# Reviewing a minibinder against a GntR family regulator

A phenylalanine on one of the target's helices marks this site, with charged side chains and threonines along the same helix and loops nearby. The target is a bacterial GntR family transcriptional regulator, possibly a single domain of it, and the binder is a 93-residue minibinder.

Target sequence: MLIIVDPHSGVPVYRQLMDQIKFHITTGLLKPGDELPSTRTLSSELGVNPMTISKAYSFLEREDVVERRPGRPLVVKSLPGETIKDKKMDQLKESLSSTVTMVKQLGIEYEEALKTFRELLEDKSDATAHYKEDDK

Starting binder: SNNTPAMRAIRKHLRKVLPLLIKILKDAMKENGVPEEDGKELKDKIKSLYKRIKKADKGEEDNSAKGLAKLIMAAPRLGSELYDFIVAIAKAQ

Co-folded model of the target and the binder:
Amino acid sequence: MLIIVDPHSGVPVYRQLMDQIKFHITTGLLKPGDELPSTRTLSSELGVNPMTISKAYSFLEREDVVERRPGRPLVVKSLPGETIKDKKMDQLKESLSSTVTMVKQLGIEYEEALKTFRELLEDKSDATAHYKEDDK
Amino acid sequence: SNNTPAMRAIRKHLRKVLPLLIKILKDAMKENGVPEEDGKELKDKIKSLYKRIKKADKGEEDNSAKGLAKLIMAAPRLGSELYDFIVAIAKAQ
């Protein structure tokens, strides 16, 4: 993981560490479920006091950026907006799953099912078997 | 002034990443129904840093060791600001 520390910048080193970890999360270099290096490993790589790294990690945990698990490394958490979007897509998938099963049981062709779904998304809920033309 | 191979590699990486930050900012505002003006200050900071990185690649920026370090350290700070902005607008929902 690329981290650059400038102890003479006027910004506390633990803040620099936090900023760079958040940066990597935002850009996707660190993904939800990825583990942070141990304080010992990162201390050795950067030449930074382990207590300073421990402080940065504690702040990240308090901000819900990472999660502590007993006897295991800190793990990166999902951003709140991504978690909400993922939950919405999960809810949609659950609802569609039973519908997909019914489509298969009724023997409806793939292209006809897709066309019907598209039409329902574009229609104002008063639609019947007489469907309207494509969206615009 | 110090323009090491490592510093050039970091600047090259940042030139790829800074446009990505702008895309992430725009996508987050769209997903949360936030007007573009609310993210303008952060967007302008990211664009300004991108321009400074491009100038440094052409040798048109302060190449002292201090100036280069300050330039390179600005990107993680903006990335962290972007992280905090995304969290704030998501919680406002």

All complexes here are computed models, and the binding outcomes are predictions drawn from them, not measurements. Each candidate changes the binder and is compared with the running best, initially the starting design.

## 1. Arg77Tyr and Ser80Glu

In the binder's third helix, Arg77 forms a salt bridge with target Asp19 near target Arg15, while Ser80 hydrogen-bonds to Asp19 and rests against target Lys22. The modelled interaction gets much weaker, with no reliable placement of the binder. Removing a positive charge and adding a negative one beside an aspartate is plausibly costly, though neither change is isolated here.

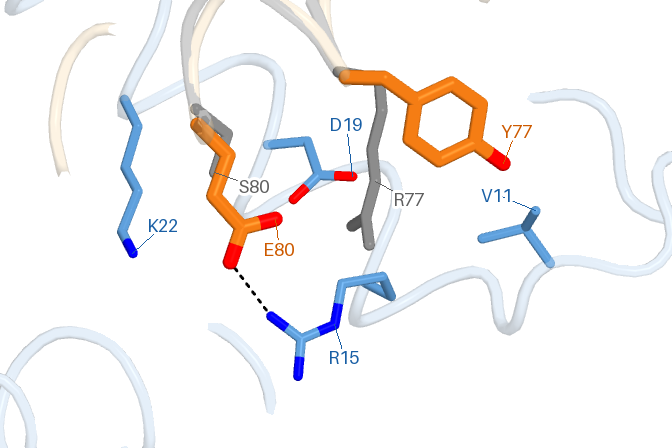
Ser80Glu and Arg77Tyr near target Val11, Arg15, Asp19 and Lys22, with old side chains gray, new ones orange and target residues blue. Each close-up shows one of several predicted models, with close polar atoms joined by dashes; the text counts only contacts that most of the models share.

## 2. Arg77His

Histidine alone replaces the arginine paired with target Asp19. Predicted binding is reduced. His77 hydrogen-bonds to Asp19, but this shorter, mostly neutral side chain probably cannot match the salt bridge.

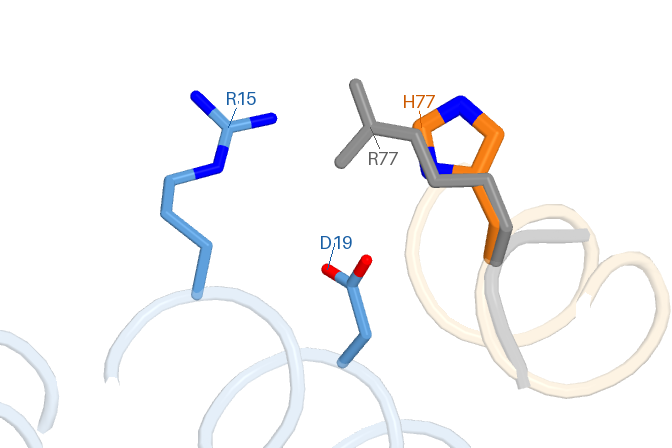
Arg77His with target Arg15 and Asp19.

## 3. Met73Arg

Met73, in the third helix, packs against target Ile4 and Gln16. Arginine here is predicted to weaken binding. It gains a salt bridge to target Asp6, which apparently does not repay the lost packing.

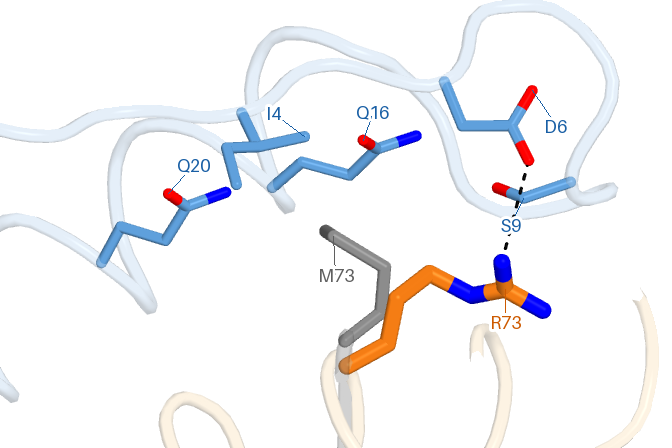
Met73Arg among target Ile4, Asp6, Ser9, Gln16 and Gln20.

## 4. Ala90Trp

Ala90, near the binder's C-terminus, sits against target Pro80. With tryptophan, predicted binding is sharply reduced. The model finds no dependable arrangement, perhaps because the rigid rings cannot fit where a methyl group does.

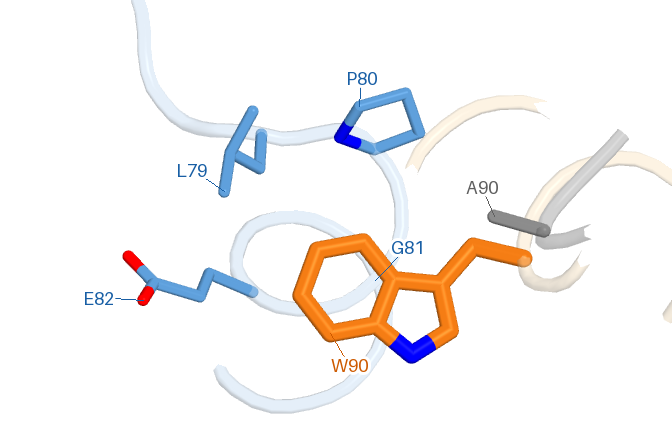
Ala90Trp beside target Leu79, Pro80, Gly81 and Glu82.

## 5. His13Glu

His13, in the first helix, has no persistent contact with the target. The modelled interaction gets stronger, and this candidate becomes the running best. Glu13 makes no lasting contact either, so the interface offers no explanation; an effect on the binder's own lysine- and arginine-rich helix is possible.

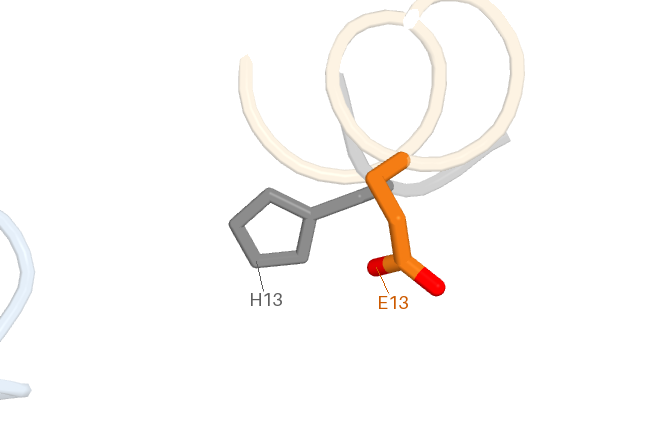
His13Glu, with no target residue close enough to draw.

## 6. Leu82Tyr

Leu82, in the third helix, packs against target Thr26. Tyrosine is predicted to weaken binding greatly, leaving the binder's position uncertain. A longer, flat side chain may not fit the space that leucine fills.

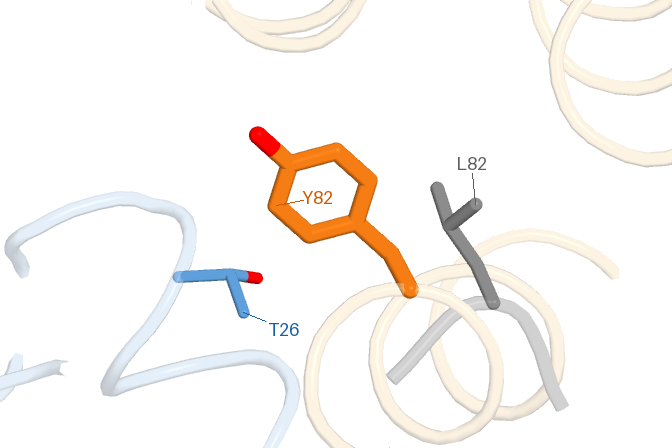
Leu82Tyr beside target Thr26.

## 7. Gly79Tyr and Val87Trp

Both positions lie in the third helix: Gly79 makes a backbone hydrogen bond with target Thr26, and Val87 touches target Pro80. Predicted binding is reduced severely, and no convincing complex emerges. Either large ring could hold the helix away from the target.

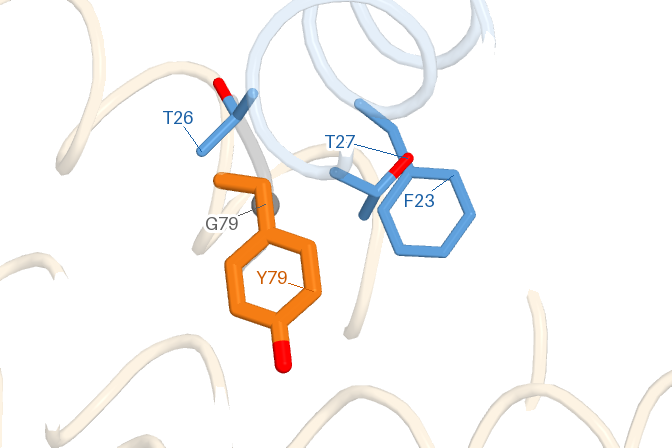
Gly79Tyr with target Phe23, Thr26 and Thr27.

## 8. Leu20Ser and Ile72Phe

Leu20 in the first helix grazes target Thr27, and Ile72 in the third grazes target Ile4. The modelled interaction gets weaker. Neither replacement keeps a steady contact. Lost peripheral packing or disturbance within the binder could be responsible, and the two changes cannot be separated.

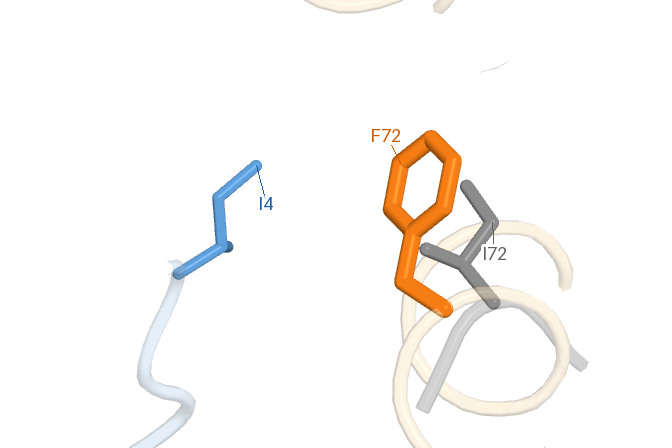
Ile72Phe near target Ile4.

## 9. Arg77Tyr

In the model of the running best, Arg77 only brushes target Val11 and Asp19. Tyrosine on its own is predicted to weaken binding substantially.

Tyr77 packs against target Val11 and Arg15 and makes a backbone hydrogen bond with Asp19, as do binder Leu78 and Gly79. Binder Ile10 reaches target Leu2, but binder Val17, Ile24 and Pro76 lose target Phe23, Thr26 and Gln20, respectively. The binder seems to shift away from useful packing. As with histidine, losing the positive charge near Asp19 may also matter.

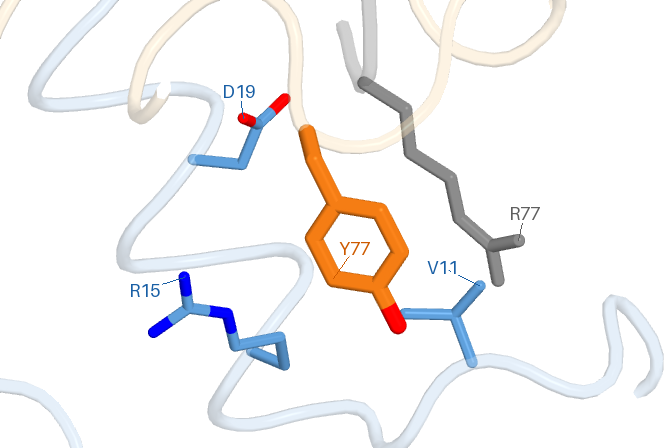
Arg77Tyr with target Val11, Arg15 and Asp19.

## 10. Pro76Phe

Pro76, within the third helix, lies against target Gln20 and Phe23. Predicted binding is improved, making this the running best. Phe76 keeps the same partners, while binder Ile72 settles onto target Ile4; binder Val17 loses target Thr27 and binder Leu21 loses Phe23. The aromatic ring probably covers Phe23 more fully, and removing proline may also steady the helix.

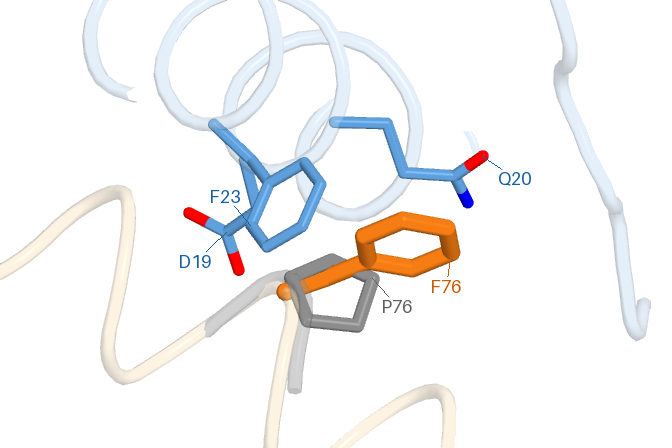
Pro76Phe with target Asp19, Gln20 and Phe23.

## 11. Ile72Thr

Ile72 now packs against target Ile4. With the smaller, polar threonine, predicted binding is essentially unchanged, so isoleucine stays. Thr72 only skims Ile4, and binder Glu31 gains a backbone hydrogen bond with target Lys88. Close packing at position 72 seems dispensable.

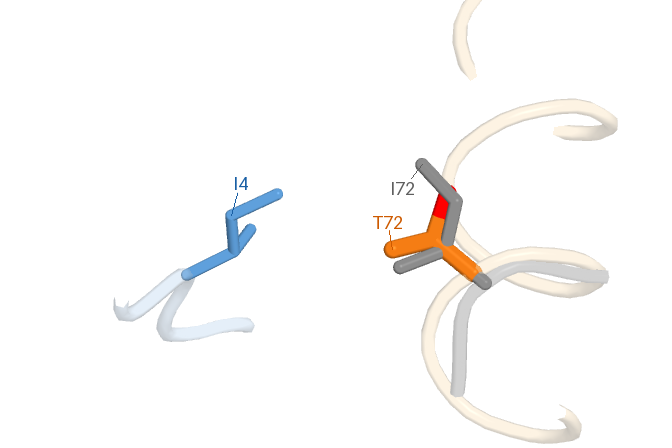
Ile72Thr near target Ile4.

## 12. Lys66Arg and Ala69Leu

Lys66 and Ala69, early in the third helix, have no consistent target contacts. Together the changes are predicted to strengthen binding, and both enter the running best. Arg66 forms a salt bridge with target Asp6 and hydrogen-bonds to the backbone of target His8, while Leu69 packs against Asp6. Extending the interface onto this loop likely explains the gain, though each change's share is unknown.

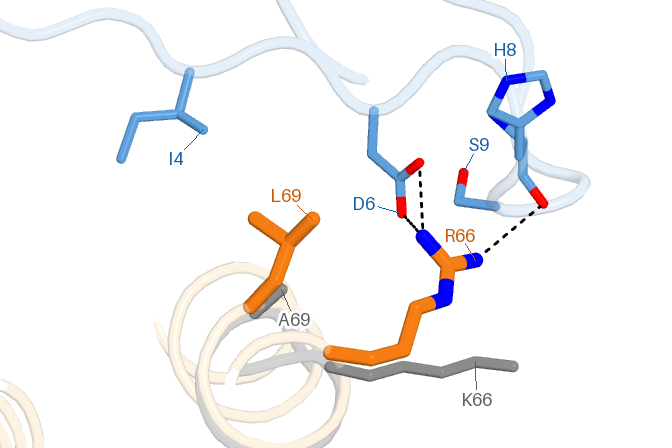
Lys66Arg and Ala69Leu with target Ile4, Asp6, His8 and Ser9.

## 13. Leu69Tyr and Gly79Val

Leu69 rests on target Asp6, and Gly79 has its backbone hydrogen bond with target Thr26. The modelled interaction gets far weaker, with no trustworthy binding geometry. Both candidates that replace Gly79 fare this way, suggesting little room for a side chain there, but each also carries a second change.

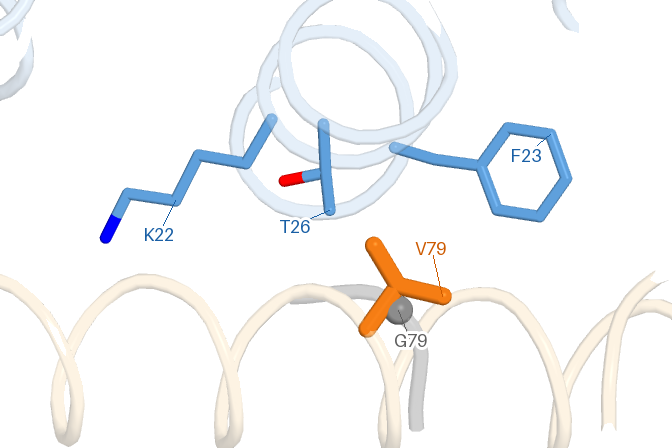
Gly79Val with target Lys22, Phe23 and Thr26.

## 14. Ile72Arg

Ile72 is only in light contact with target Ile4 in the running best. Arginine leaves predicted binding about level and is not kept. Arg72 and binder Phe76 both pack against Ile4, while binder Lys91 leaves target Pro80. Together with the threonine result, this suggests a fairly tolerant position.

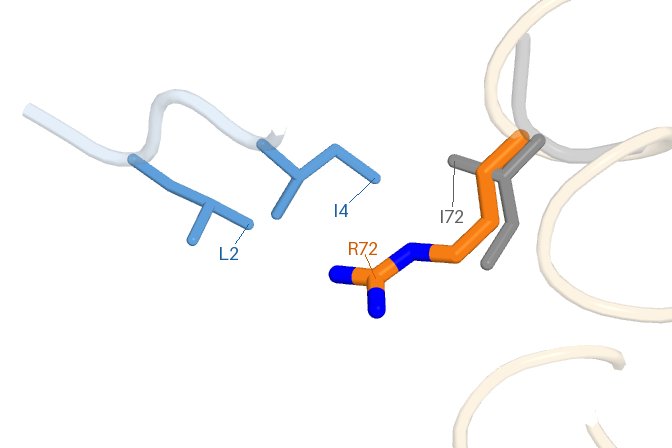
Ile72Arg near target Leu2 and Ile4.

## 15. Ile24Phe

Ile24, in the first helix, packs against target Thr26. Here the modelled interaction gets weaker. Phe24 keeps Thr26 and reaches target Leu79, but binder Leu20 loses target Thr27 and binder Lys91 loses target Pro80. The larger ring may push neighbouring contacts apart.

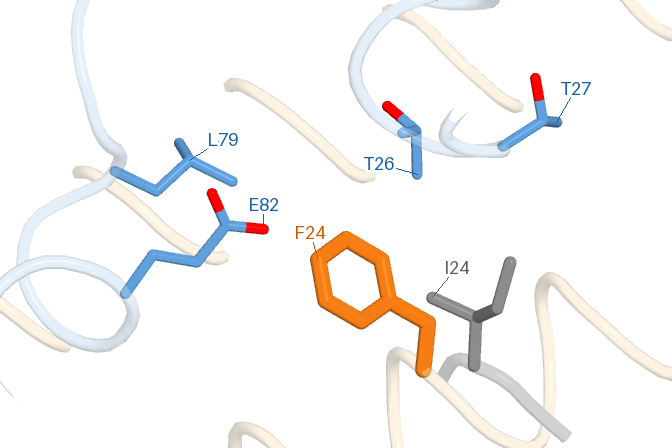
Ile24Phe with target Thr26, Thr27, Leu79 and Glu82.

## 16. Glu31Arg

Glu31, in the first helix, forms a salt bridge with target Lys85. Reversing the charge makes no clear difference to predicted binding, and glutamate stays. Arg31 has no stable partner, so the bridge probably contributes little, as is common for solvent-exposed pairs.

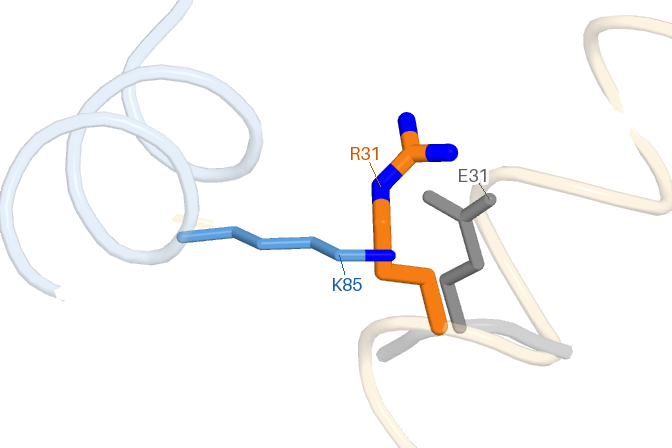
Glu31Arg near target Lys85.

## 17. Lys91Phe

Lys91, at the end of the third helix, leans on target Pro80. Predicted binding holds roughly steady, and the change is not adopted. Phe91 touches the same proline, apparently no more usefully than lysine's carbon chain.

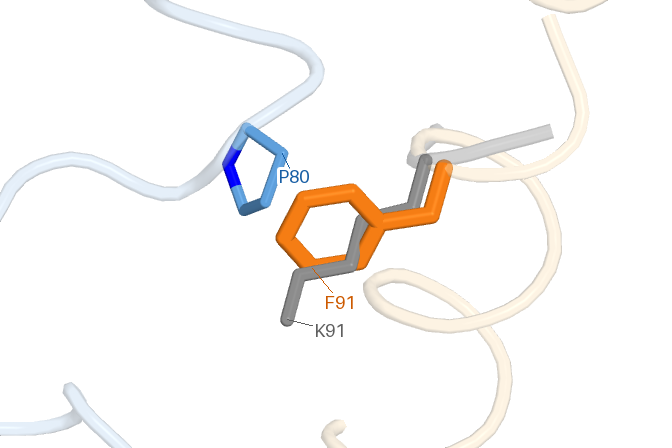
Lys91Phe beside target Pro80.

## 18. Ala90Arg

Ala90 still sits against target Pro80. Predicted binding is about the same with arginine, so alanine remains. Arg90 packs against target Leu79 and Pro80, hydrogen-bonds to the Pro80 backbone and forms a salt bridge with target Glu82. Its flexibility may let it fit where tryptophan seemingly cannot, while the costs of ordering and desolvating it may cancel the added contacts.

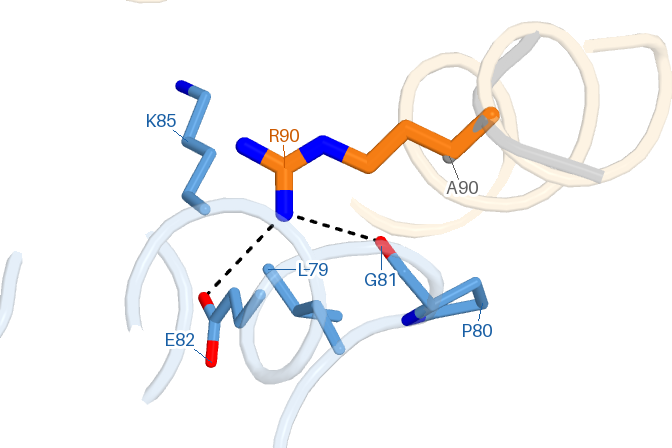
Ala90Arg with target Leu79, Pro80, Gly81, Glu82 and Lys85.

## The resulting design

The overall best is candidate 12, carrying His13Glu, Lys66Arg, Ala69Leu and Pro76Phe. Its predicted binding is greatly improved over the start, and its interface is modelled with confidence.

Final binder: SNNTPAMRAIRKELRKVLPLLIKILKDAMKENGVPEEDGKELKDKIKSLYKRIKKADKGEEDNSARGLLKLIMAAFRLGSELYDFIVAIAKAQ

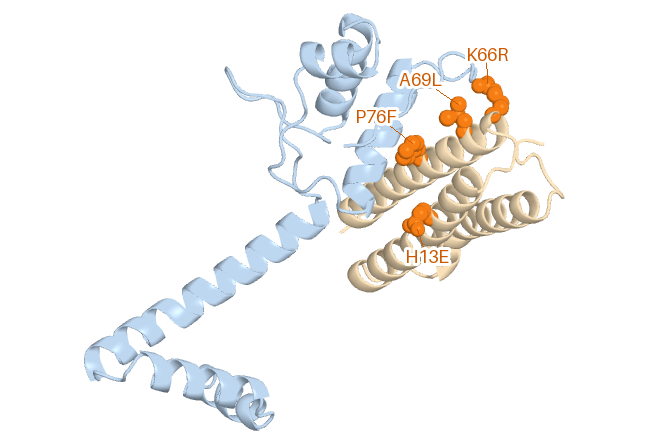
The whole final complex, with the target pale blue, the binder pale orange and side chains that differ from the start as orange spheres.

## What this target wants

The predictions favor a binder whose third helix carries most of the interface, with phenylalanine at 76 against target Gln20 and Phe23 and arginine at 77 facing target Asp19. They also favor arginine at 66 together with leucine at 69 on the target's Asp6 loop, methionine over arginine at 73, and, for reasons the contacts leave open, glutamate at 13.

Around target Thr26, the models prefer aliphatic Ile24 and Leu82 on the binder and probably glycine at 79. Binder Ser80 contacts target Asp19 and Lys22, Tyr83 packs against target Lys22, Ile25, Val65 and Leu79, Asp84 pairs with Lys22, and Val87 covers target Pro80, though none of these is tested alone.

The predictions argue against aromatic bulk at binder positions 24, 77, 82 and 90 and, less certainly, against enlarging Gly79 or placing an acid at 80. Positions 31, 72 and 91 tolerate the single changes tried without gaining from them, and extra contacts alone do not ensure stronger predicted binding.